The target is nucleoside 2-deoxyribosyltransferase from Prochlorococcus: MKKKLYLANSYGFSKQTKKLLPEFIKIFQDLNIEVYEPFERTKHLINNKNYWAYEIAKTNFKDLNSCDCIFAIVNGNPPDEGVMVEIGIATALKKEIFLFRDDFRNCADSDQYPLNLMLFVGISKKNWQKNYFETLEDIKNPKKNFLKWAEWKK

The starting design is a helical minibinder of 89 residues: MTEEEVEAAEFLAREGQKIIRGEPPNLEEIERVFRRNGRFVAELNTDDAAYDALAARYTDEEFRRLSAGMRALFRAHPGLRRRLRRLAQ

The site centers on a target loop running from D102 to N106, with loop residues N77, E134 and T135 and helical residues L20, E23 and L136 around it. Binder residues L44, Y51, F63, L66, S67, M70 and R71 gather around the target's aromatic F104. Salt bridges join binder D48 to target R105, binder R64 to target E23, binder R71 and R75 to target E134, and binder R81 and R82 to target D111. Every structure and outcome here is a computed prediction, with no binding experiment behind it.

## Mutant 1: N45Q, S67Q

In binder helix 2, N45 hydrogen-bonds with target N77 and N106 and lies against R105 and N106. In helix 4, S67 touches only target F104.

The mutant outperforms the starting design in silico, and both edits are carried forward. Q45 keeps the hydrogen bonds, while Q67 reaches target D103 and hydrogen-bonds to the backbone of D102 and F104. Binder F63 and L66 lose touch with F104. Gripping the loop's backbone plausibly explains the gain, though neither edit is tested alone.

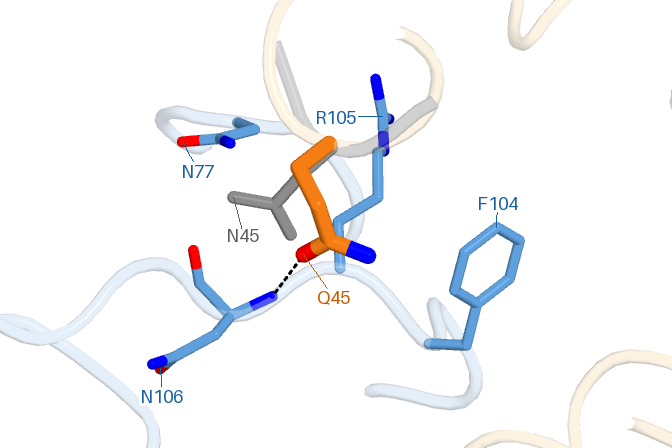
N45Q near target N77, F104, R105 and N106, with the old side chain gray, the new one orange and target residues blue. Only one of the repeated predictions is pictured each time, with dashes for its possible hydrogen bonds; only those that persist from model to model count as bonds in the text.

## Mutant 2: Q45K, R81V

Binder Q45 rests against target R105 and hydrogen-bonds with N77 and N106. R81, in helix 5, touches target N106 and pairs with D111.

In silico, this pair underperforms the best design so far by a wide margin. K45 keeps the hydrogen bonds but leaves R105, perhaps repelled by its positive charge, and the short V81 makes no lasting contact with the target. Either change could be responsible.

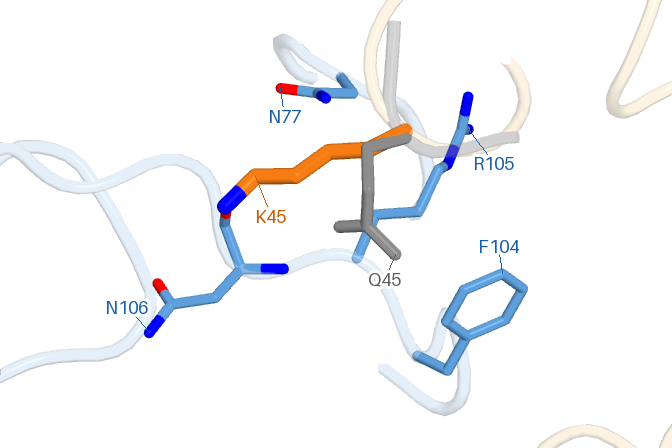
Q45K with target N77, F104, R105 and N106.

## Mutant 3: D60E

Binder D60, in helix 4, forms a salt bridge with target K19 and touches L20.

Lengthening it gives a mutant that underperforms in silico. E60 still meets L20, but the salt bridge is gone despite the unchanged charge. That loss may contribute, although one substitution cannot show that the bridge is required.

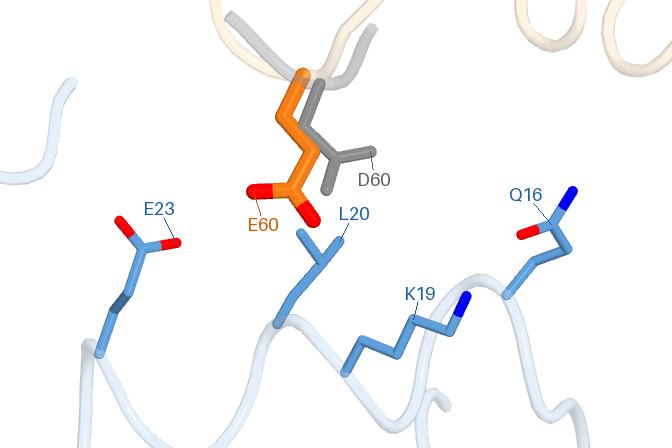
D60E with target Q16, K19, L20 and E23.

## Mutant 4: D48Q

In binder helix 3, D48 pairs with the positive side chain of target R105.

The neutral replacement outperforms the best design so far in silico and is kept. Q48 hydrogen-bonds to R105, and binder R71 gains contact with target D103. A longer amide may meet the arginine more comfortably, or removing a negative charge may suit a site rich in acidic residues.

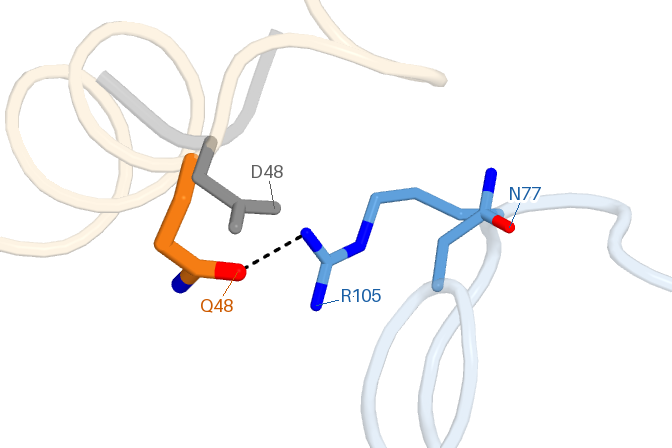
D48Q with target N77 and R105.

## Mutant 5: Q48E, Q67N, R75K

Binder Q48 hydrogen-bonds to target R105, Q67 holds the backbone of D102 and F104, and R75, in helix 4, pairs with E134.

Together, these conservative edits underperform badly in silico. E48 restores a salt bridge to R105 and K75 keeps the one to E134, but the shorter N67 loses the D102 hydrogen bond and the D103 contact. Insufficient reach at 67 is a likely cause, though the other edits may contribute.

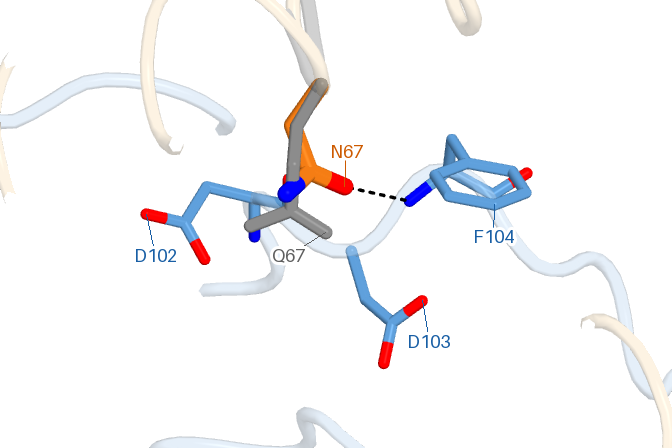
Q67N with target D102, D103 and F104.

## Mutant 6: Q45W, Q67R

Both binder glutamines hydrogen-bond to the central target loop, Q45 at N106 and Q67 at D102 and F104.

The result heavily underperforms the best design so far in silico. W45 adds contact with target F104, and R67 forms a salt bridge with D102. However, R67 lacks the F104 backbone bond, and both it and binder Y51 lose D103. The larger side chains may disturb the fit around the loop.

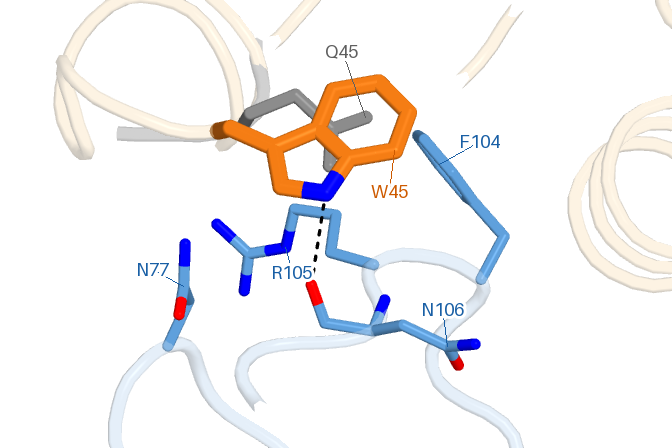
Q45W with target N77, F104, R105 and N106.

## Mutant 7: G79E

Binder G79, in helix 5, has no regular partner on the target.

In silico, the mutant roughly matches the best design so far, and the edit is not kept. E79 also stays clear of the target, which probably explains the indifference. A salt bridge from binder R82 to target D111 appears without evident benefit.

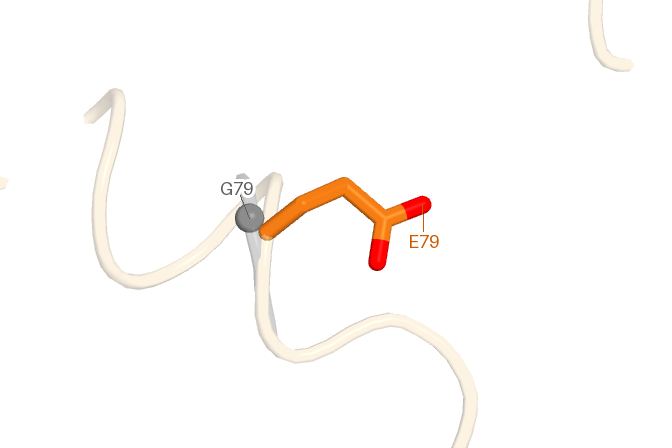
G79E, with no target residue close enough to be drawn.

## Mutant 8: M70I, R81E, R82K

Binder M70, in helix 4, lies against target F104. In the best design so far, R81 touches only target N106, and R82 has no consistent partner.

This combination underperforms in silico. I70 still meets F104, E81 adds a hydrogen bond to N106, and K82 remains unengaged, while binder R71 loses target D103. Branched isoleucine may fit the ring less well than flexible methionine, or E81 may be unwelcome near target D111. The contacts do not settle it.

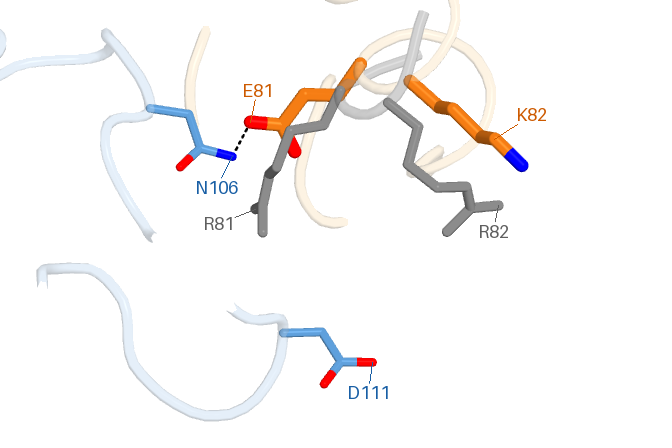
R81E and R82K with target N106 and D111.

## Mutant 9: F11A, D60P, R81L

F11, in binder helix 1, sits away from the interface. D60 contacts target K19 and L20, and R81 touches N106.

The triple mutant outperforms the best design so far in silico, so all its edits go forward. A11 stays off the target, P60 keeps L20, L81 keeps N106, and binder Q67 settles against target D102. The K19 salt bridge disappears, so it is dispensable here and its loss probably does not fully explain D60E. Proline may steady the start of helix 4, but no single edit can take the credit.

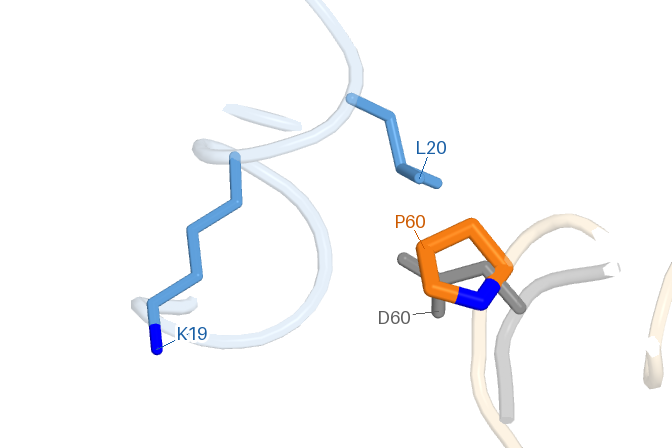
D60P with target K19 and L20.

## Mutant 10: R71V, L81Y

Binder R71, in helix 4, lies along target D102, D103 and F104, hydrogen-bonds to the D102 backbone and pairs with E134. L81 touches target N106.

A large drop follows, with the mutant underperforming in silico. V71 retains some packing but can make neither polar interaction, and binder Q67 loses its own bond to D102. Y81 adds a hydrogen bond to the target's F104 backbone. The weakened hold on D102 and E134 is a likely cause, though tyrosine may share the blame.

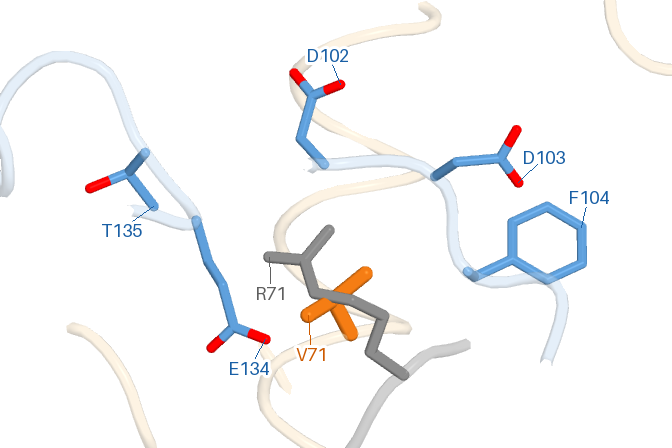
R71V with target D102, D103, F104, E134 and T135.

## Mutant 11: Q67L, M70V

Binder Q67 bonds to the target loop's backbone, while M70, a helical turn away, touches F104.

The mutant underperforms severely in silico. Its placement on the target is too uncertain for contacts to be read. From chemistry alone, leucine cannot replace glutamine's side-chain hydrogen bonds, and valine may be too short to cover the ring.

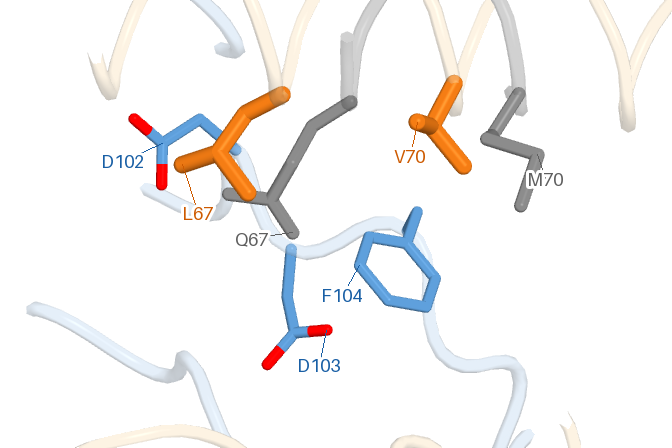
Q67L and M70V with target D102, D103 and F104.

## Mutant 12: P60R, Q67I

Binder P60 rests on target L20, and Q67 both touches and hydrogen-bonds to the D102–F104 stretch.

Against the best design so far, this mutant underperforms in silico. I67 preserves the packing without the hydrogen bonds, and binder R71 trades its D102 backbone bond for a salt bridge to that residue. R60 pairs with target E23, but binder E61 also comes near that negative charge. The new salt bridges apparently do not make up for these changes.

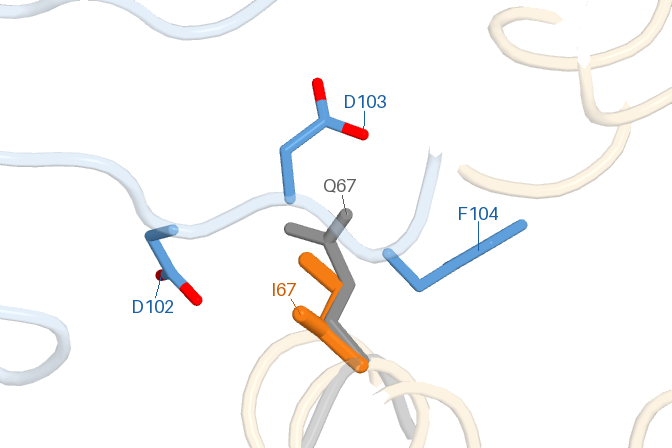
Q67I with target D102, D103 and F104.

## Mutant 13: Q67E

The amide of binder Q67 bonds to the backbone of target D102 and F104, close to the acidic D103.

Although nearly identical in shape, the mutant underperforms in silico. E67 keeps the F104 bond, loses the D102 bond and puts a negative charge beside both aspartates. This lone edit is the cleanest evidence for glutamine here, probably because it can donate a hydrogen bond and avoids repulsion.

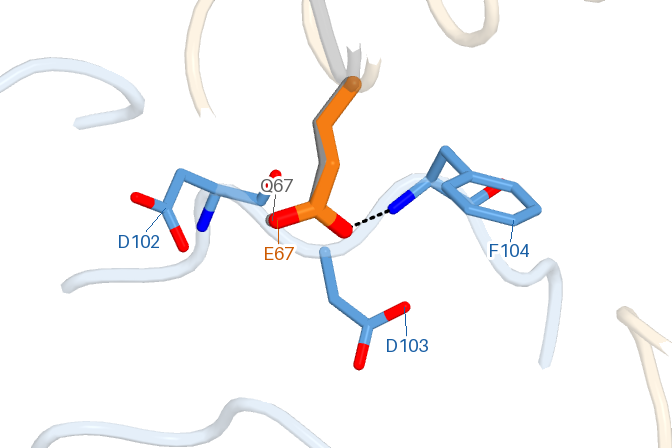
Q67E with target D102, D103 and F104.

## Mutant 14: L44Y, Q45D, R71K

In binder helix 2, L44 touches target F104, and Q45 contacts N77, R105 and N106. R71 links target D102 and E134.

This design greatly underperforms the best design so far in silico, and no reliable bound arrangement emerges. Tyrosine might crowd F104, aspartate shortens the reach at 45, and lysine has fewer hydrogen-bond donors than arginine, but these explanations remain guesses.

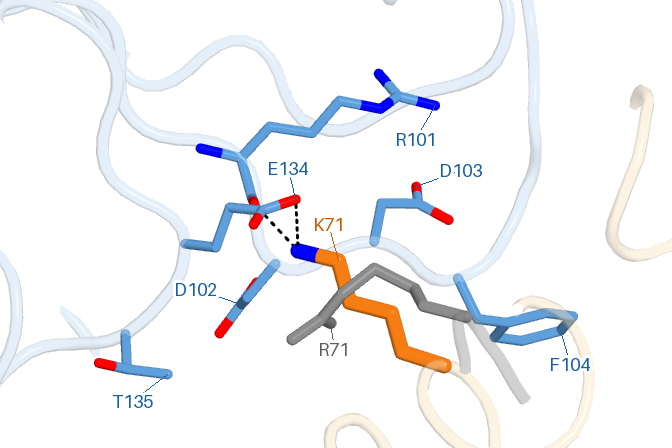
R71K with target R101, D102, D103, F104, E134 and T135.

## Mutant 15: Q67I, M70I, L81Y

Binder Q67 and M70 both touch target F104, with Q67 also bonding to the loop's backbone. L81 lies against target N106.

In silico, the mutant underperforms by a long way. Both isoleucines touch F104 and Y81 bonds to its backbone, but the hydrogen bonds at 67 vanish and binder R71 loses target D103 and E134. Fresh contacts with target Q16, K19 and L136 suggest that the binder shifts, at the expense of its central grip.

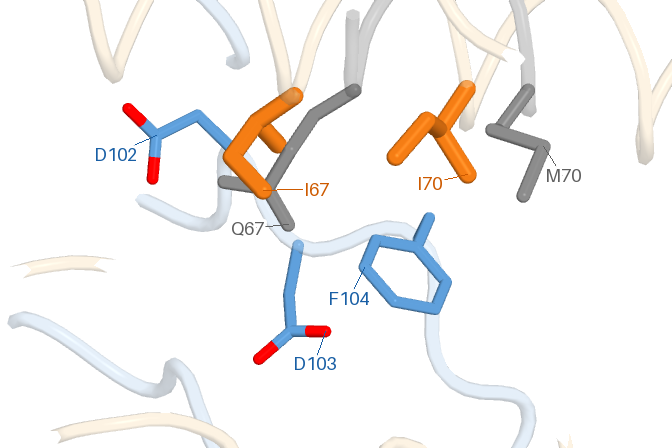
Q67I and M70I with target D102, D103 and F104.

## What the predictions favor

The best design overall is mutant 9, carrying F11A, N45Q, D48Q, D60P, S67Q and R81L. It far outperforms the starting design in silico, and its interface is predicted with confidence.

Its sequence is: MTEEEVEAAEALAREGQKIIRGEPPNLEEIERVFRRNGRFVAELQTDQAAYDALAARYTPEEFRRLQAGMRALFRAHPGLLRRLRRLAQ

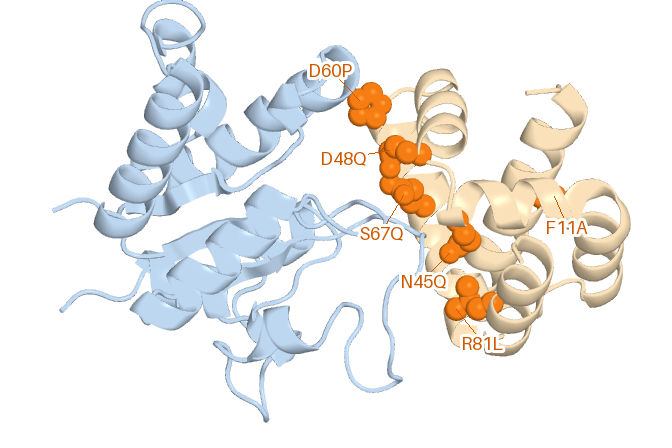
The whole final complex, with the target pale blue, the binder pale orange and side chains that differ from the start as orange spheres.

The predictions favor a binder that surrounds target F104 with nonpolar surface, here from L44, Y51 and M70, while hydrogen-bonding to the loop's backbone. Glutamine suits binder position 67, where it alone among the residues tried bonds to both D102 and F104. Arginine at 71 ties D102 to E134, supported by R75. On the other flank, the models favor neutral amides at 45 and 48, facing target N77, R105 and N106. At the edges, binder P60 meets target L20, R64 pairs with E23, and L81 and R85 contact N106.

The predictions discourage a charged, shorter or purely nonpolar residue at 67. They also argue against replacing R71, branching at 70, charge or bulk at 45, and tyrosine at 81, although those edits appear only in combinations. Extra salt bridges are no guarantee of better predicted binding, and the hold on the target loop's backbone seems more worth protecting.